# Fitting a minibinder to a strand edge and its neighboring helices

How does a small protein hold on to a surface that is part polar backbone and part grease? An exposed strand edge offers hydrogen bonds, but only to a partner in the proper register. The nonpolar side chains beside it offer burial, but only to a partner of matching shape. That was the problem posed by this site on hydroxymyristoyl-ACP dehydratase from Enterobacterales, here paired with a series of variants of a 79-residue minibinder. All the structures and binding outcomes were predicted by a computer model, and none was measured.

The target sequence was: MKLPQENARQIADDGSATLHFKLQPELLWFKGHFPEQSILPGVTQIHWAIHYAAEIFPHSPVFSAIEVVKFQRPLFPGEEITLTLSWDEKKSRLNFQYCCGEIVASSGRINLCQ

The starting binder was: PPLNFLDLEPYLGPPGVFIRDFSNLKVEGDYVFAKIGLSLYDENGVEKKYRVERRTFRYDEEDGKWKLISAEILSEEEL

Predicted structure:
């Protein structure tokens, strides 16, 4: 199982999207990461942000660069989280933010070019 | 070759080292360059250092995976 359980999805008036996930413990990304405490890998969070952006925004997402990504809080099995995505077409920039409740877990700015 | 972020995952540090940030990550042909910020914790779970490394990955055609070829410490700050 490579994707989180999606429970809801909303598109806001400004075109941003918020996806509600449950991090089911059966996600393969928790296996061996790490034996003492399962934590969702940072690279998986980036992968999911790009994956869902490709579903939602009208663009051909060819990864170009990461401007910045910050991981402020680990994400654990069983947590309910949100992923918020916004697309700046003029800058070819994807903004993403993961939250657990009102706490920001991670955020970033990624360039996806044509 | 397309970037597979999962290939980068095995290069997380030992217990007590956590990736805090990525910046300036770029794909250039068969190379990936990135600056990575790491928090280093002691045996009591206390964050002691913040380190910035420049990591370079190269696509290995035999294995079909991106592999770490260098990791250079750019800075390290005591906390």

In the starting complex, binder R20, F22, N24 and L25 made backbone hydrogen bonds along target I66, V69 and F71. The binder's first helix lay alongside, with F5 against target I46, I50 and F63, and E9 reaching toward target H33, P41 and V43. Each round made replacements in the running best, which at first was this starting design, and was judged against it.

## The strand edge and its nonpolar flank

Round 1 combined L3N, F5D, N24S and L25I, and the variant was predicted to be far less able to bind the target. The model could not place it with confidence, so we have only the old contacts to reason from. Binder L3, F5 and L25 had all rested on target F63. An amide and a carboxylate would be costly to strip of water against such a surface, which is a plausible explanation, though no single replacement could be blamed.

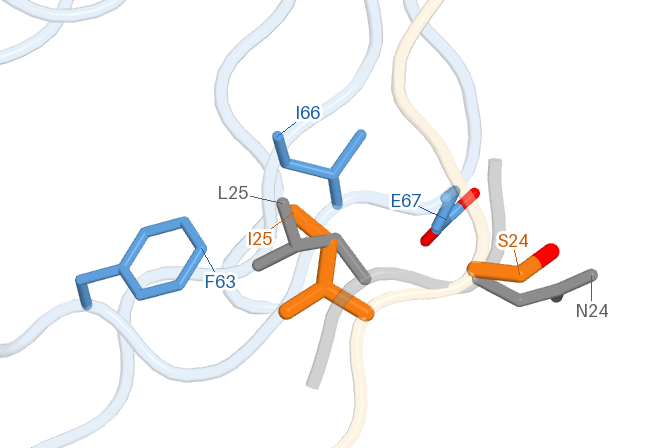
L25I and N24S are laid onto the earlier design's pose near target F63, I66 and E67, with old side chains gray, new ones orange and target residues blue. In every panel, a dashed line is a polar contact in that particular model; some don't hold up in repeat predictions, and the text doesn't count them.

In round 2, it seemed that F5L, R20M, S23K and L25V, placed together in the running best, were unfavorable to predicted binding. Again no reliable complex emerged. Binder S23 had only grazed the target, and R20 had bonded through its backbone, whereas F5 and L25 had pressed their side chains against target F63. Lost packing or a disturbed strand might have been responsible, but their effects could not be separated.

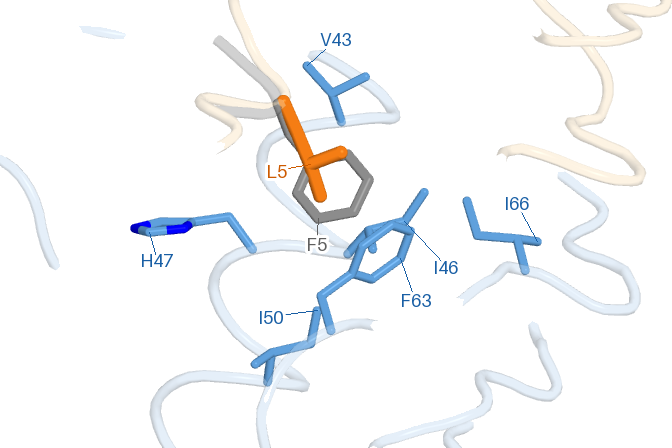
F5L is shown among target V43, I46, H47, I50, F63 and I66.

Round 3 paired R20V with L25I, and predicted affinity stood far below that of the running best. The variant's position on the target was uncertain. Beforehand, binder R20 had paired with the backbone of target F71, while binder L25 had paired with target I66 and packed against it and F63. Valine and isoleucine both branch right next to the backbone. Such residues generally suit strands, but here their shape may have fitted poorly at one or both positions.

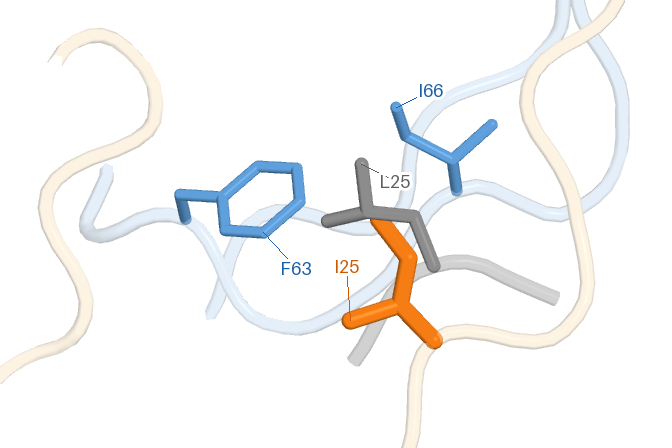
L25I is shown beside target F63 and I66.

Round 4 made the single replacement F22I, and binding was expected to increase relative to the running best. In the binder's first strand, the phenylalanine had touched target I46 and F71. Isoleucine kept the contact with F71 and the backbone bond to target V69, and traded I46 for I66. The smaller side chain probably let the two strands settle together more comfortably. This variant became the running best.

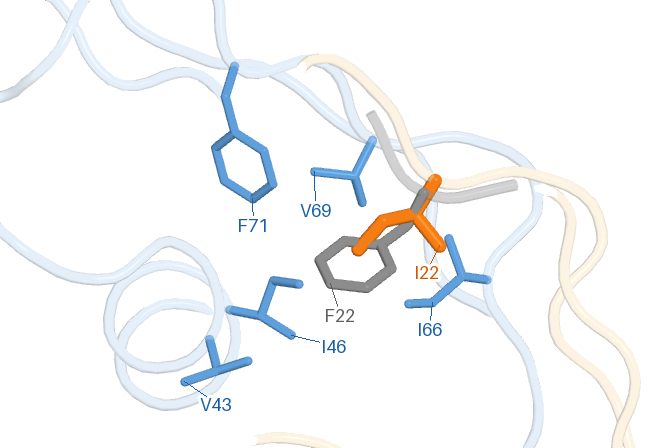
F22I is shown with target V43, I46, I66, V69 and F71.

Round 5 brought E9D, L12P, N24H and L25R, and given these, the model expected greatly diminished binding. It found no dependable arrangement for the pair. In the running best, binder E9 and L12 had touched target V43, binder N24 had bonded to the backbones of target I66 and E67, and binder L25 had covered target F63 and I66. Proline could have distorted the helix, and arginine would have brought a charge to a nonpolar patch. Either might have contributed.

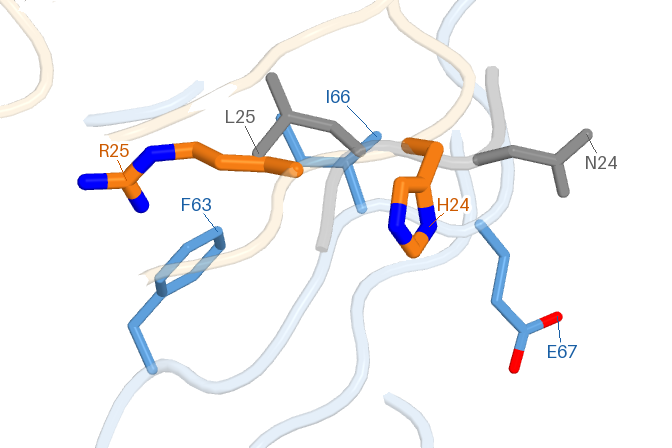
L25R and N24H are shown near target F63, I66 and E67.

Round 6 tried L25Q alone, which in this model appeared to leave the binder much worse at binding the target. No trustworthy pose remained, and this time a single position accounted for it. Glutamine can make the same backbone bond to target I66 as leucine, so the likely loss was leucine's hydrocarbon packing against target F63 and I66. Changes at binder position 25 may therefore have mattered in the earlier combinations too.

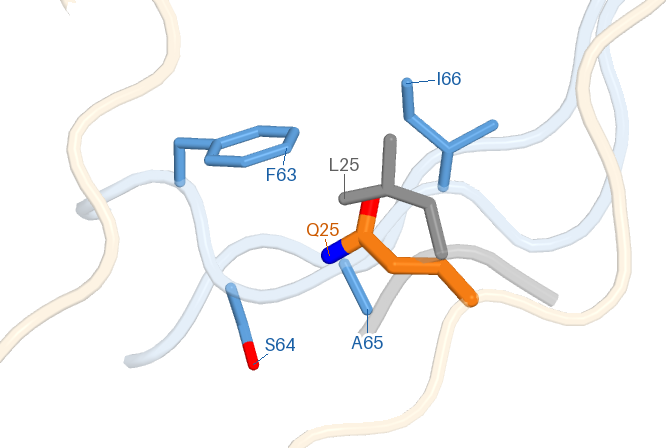
L25Q is shown with target F63, S64, A65 and I66.

The I22Y variant of round 7 was predicted to leave the binder less able to bind. Tyrosine kept the backbone bond to target V69 and touched target I46, I66, V69 and F71, a wider reach than isoleucine had. So touching more of the target did not mean fitting it better. Both aromatic residues had now trailed isoleucine here, which suggested that a ring crowded the space beside the paired strands. The running best kept I22.

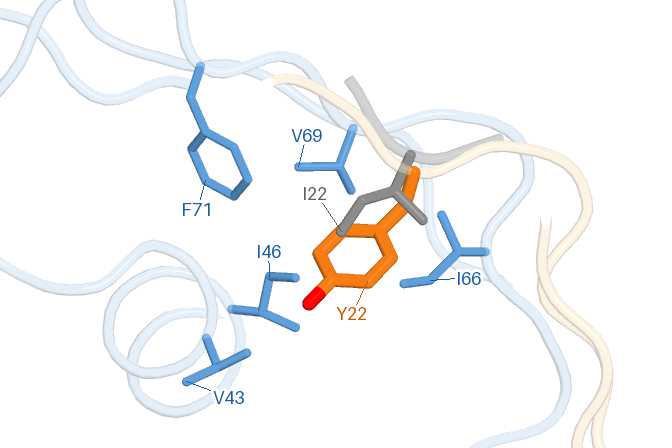
I22Y is shown among target V43, I46, I66, V69 and F71.

## The face of the binder's first helix

In round 8, it seemed that L12R, placed in the running best, was of little consequence for predicted binding. Leucine had leaned on target V43, whereas arginine only brushed target F34. The leucine contact was apparently dispensable, and the new charge could presumably stay in water. The replacement was not carried forward.

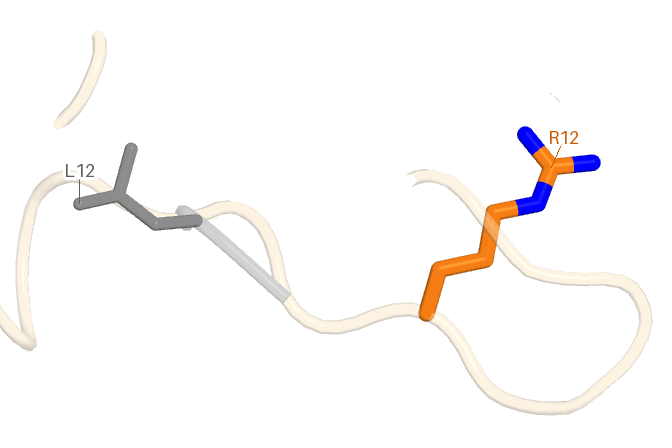
L12R is shown with the old binder laid onto the new pose and no target residue near enough to draw.

Round 9 combined F5L and E9F, after which computed affinity stood far above that of the running best. Binder L5 retained target I46 and F63 but gave up the ring's contacts with V43 and I66. Binder F9 lay against target V43, as the glutamate had. New contacts also formed nearby, with binder L3, L6 and Y11 meeting target S64, V43 and W29, respectively. That pattern suggested that the helix had reseated itself. Both replacements were carried forward.

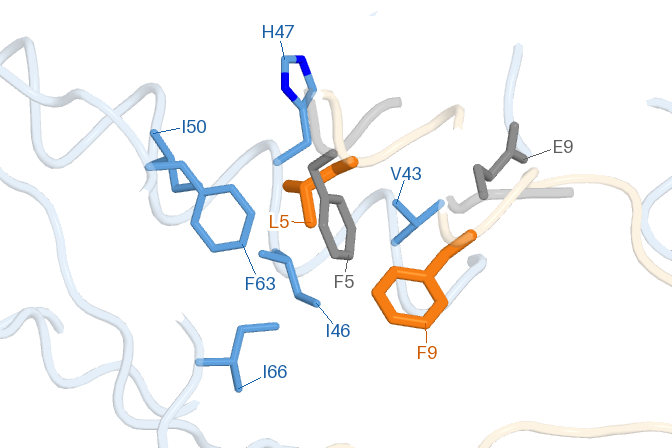
F5L and E9F are shown with target V43, I46, H47, I50, F63 and I66.

Round 10 reversed one of them with L5F, and binding was expected to decrease relative to the running best. The ring regained target V43 and I66, while binder L12 lost a contact with target G32. Leucine was thus preferred in its own right in this setting. As at binder position 22, the bulkier residue touched more and fared worse, perhaps because it propped its neighbors away from the target. L5 stayed.

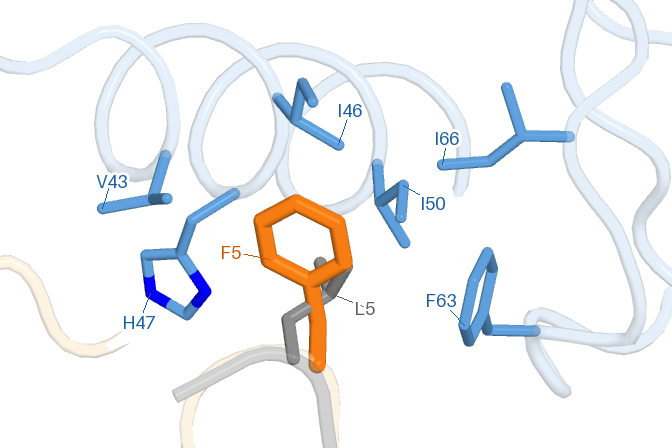
L5F is shown among target V43, I46, H47, I50, F63 and I66.

Round 11 reversed the other, and given F9E, the model expected sharply diminished binding. Either side chain touched target V43, so the direct contact explained little. Elsewhere, the contacts that binder L3, L6 and Y11 had gained in round 9 disappeared, although binder L12 and I22 picked up target V43 and F71. Phenylalanine was plausibly the better partner for a nonpolar valine and held the helix in a more favorable seat. The running best kept F9.

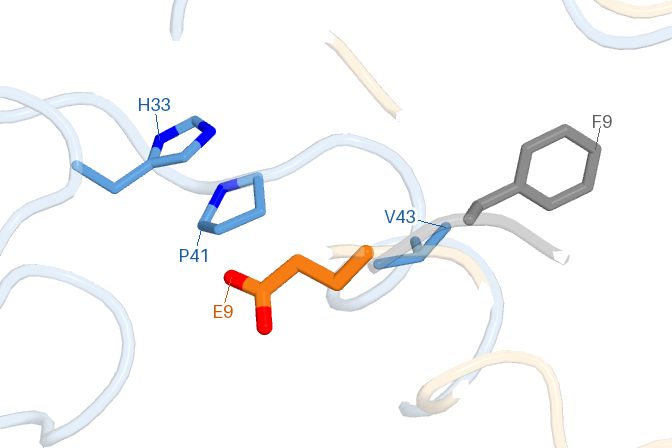
F9E is shown beside target H33, P41 and V43.

## The loop and strand beyond the helix

Round 12 combined F9E with G13E, I19L and D21E, and in this model the set appeared to leave the binder better at binding the target. Glycine in the binder's loop had scarcely reached target F34. The new E13 lay against target H33 and P41 and hydrogen-bonded to the backbones of target G42 and V43. Those residues begin a helix, where free backbone NH groups typically welcome a carboxylate. Binder E9 hydrogen-bonded to target H33, binder L19 stayed on target F71, and binder E21 reached target V68 as well as K70.

Around them, binder L6, P15 and F18 gained target H47, F34 and F71, respectively, while binder L3 lost target S64 and binder Y11 lost target W29 and H33. Notice that F9E, so costly alone, was part of a favorable set. The bonds from E13 offered an attractive explanation, but that replacement was not tested separately. All four entered the running best.

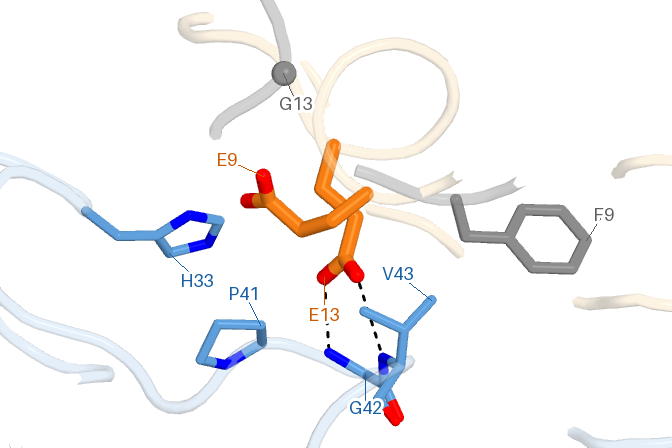
G13E and F9E are shown with target H33, P41, G42 and V43.

The L19F variant of round 13 was predicted to be far less able to bind the target. Phenylalanine still met target F71, while binder L6 lost target V43 and binder S23 gained target V68. These modest shifts did not explain so large a drop. The rigid ring may have been hard to accommodate where an aliphatic chain had fitted, and L19 was retained.

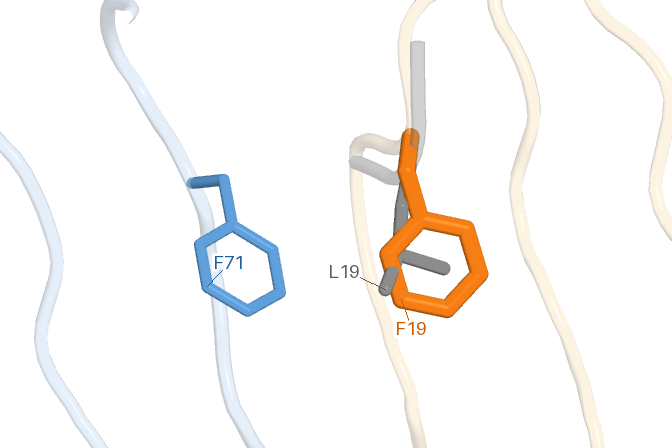
L19F is shown next to target F71.

In round 14, it seemed that E9N and E13N, placed in the running best, were unfavorable to modelled binding. Binder N9 still touched target V43 but no longer bonded to target H33. Binder N13 took up a bond to that histidine, yet lost target P41 and the backbone bonds to G42 and V43. Binder P15 also left target F34, and new contacts from the binder's first strand did not compensate. Asparagine is shorter than glutamate and uncharged, so reach or charge may have mattered at either position. Both glutamates stayed.

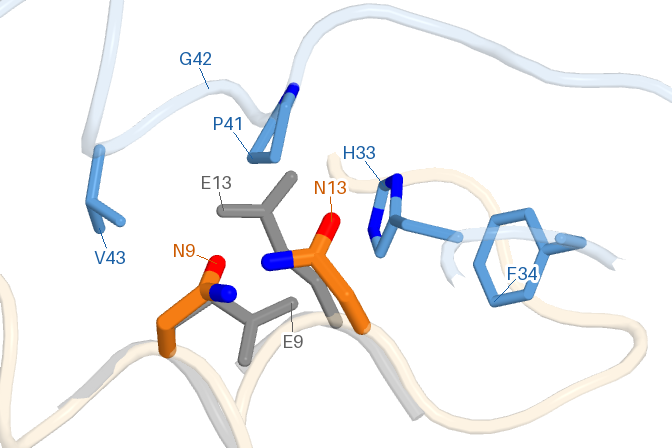
E13N and E9N are shown near target H33, F34, P41, G42 and V43.

## The rim around target F63

Round 15 paired N24R with V27Y, and predicted affinity stood about level with that of the running best. Arginine preserved the bonds to target I66 and E67, understandably, since they ran from backbone to backbone. Binder V27 had packed against target F63 and bonded to the backbone of target S64, whereas tyrosine only skimmed both. Binder S23 gained target V68. The effects were either small or offsetting, and neither replacement was kept.

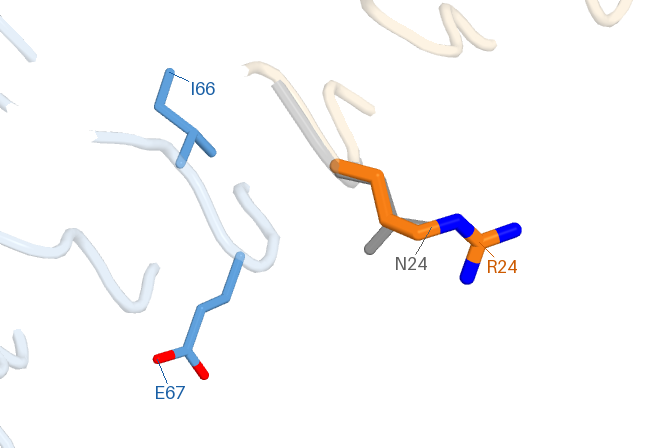
N24R is shown beside target I66 and E67.

With L3I in round 16, binding was expected to stay roughly level with the running best. Both isomers rested on target F63. This loop near the binder's amino terminus probably had enough freedom to accommodate either branching pattern, and L3 remained.

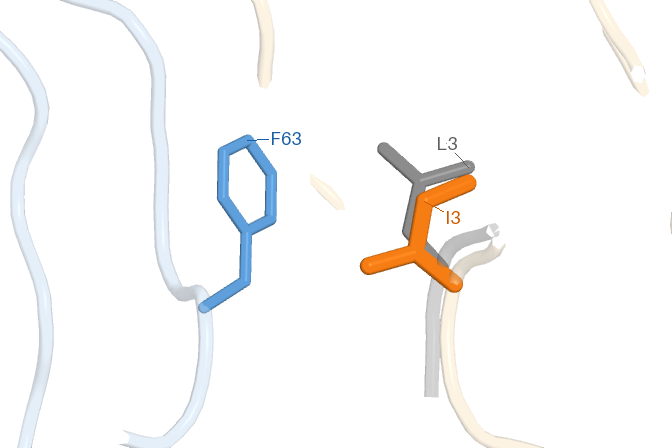
L3I is shown against target F63.

## The interface as a whole

The best design overall came from round 12. It carried F5L, G13E, I19L, D21E and F22I, with position 9 back at its original glutamate. Its interface was modelled with confidence, and its predicted binding was far better than that of the start.

Its sequence was: PPLNLLDLEPYLEPPGVFLREISNLKVEGDYVFAKIGLSLYDENGVEKKYRVERRTFRYDEEDGKWKLISAEILSEEEL

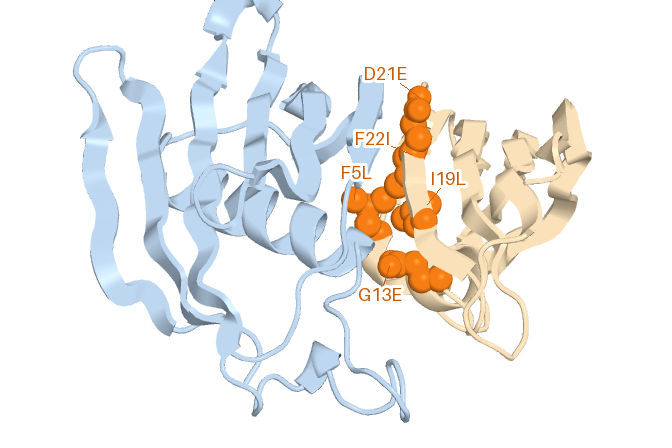
The whole final complex is shown with the target pale blue, the binder pale orange and the side chains that differ from the start as orange spheres.

So what did this target want from a binder? The predictions favored backbone pairing along target S64 to F71, supplied by binder positions 20, 22, 24, 25 and 27 and flanked by aliphatic side chains. They favored leucine at binder position 25 against target F63 and I66, isoleucine at 22 against target I66, and leucine at 5 against target I46 and F63. Leucine at 19 suited target F71. Near target H33 and V43, they supported either phenylalanine at binder position 9 or, in the best combination, glutamates at 9 and 13 bonding to the histidine and to the start of the target helix.

Binder positions 3, 12, 24 and 27 tolerated the replacements tried in rounds 8, 15 and 16. The predictions argued against a polar side chain at 25, against exchanging both glutamates for asparagine, and against aromatic rings at 5, 19 and 22, even where a ring touched more of the target.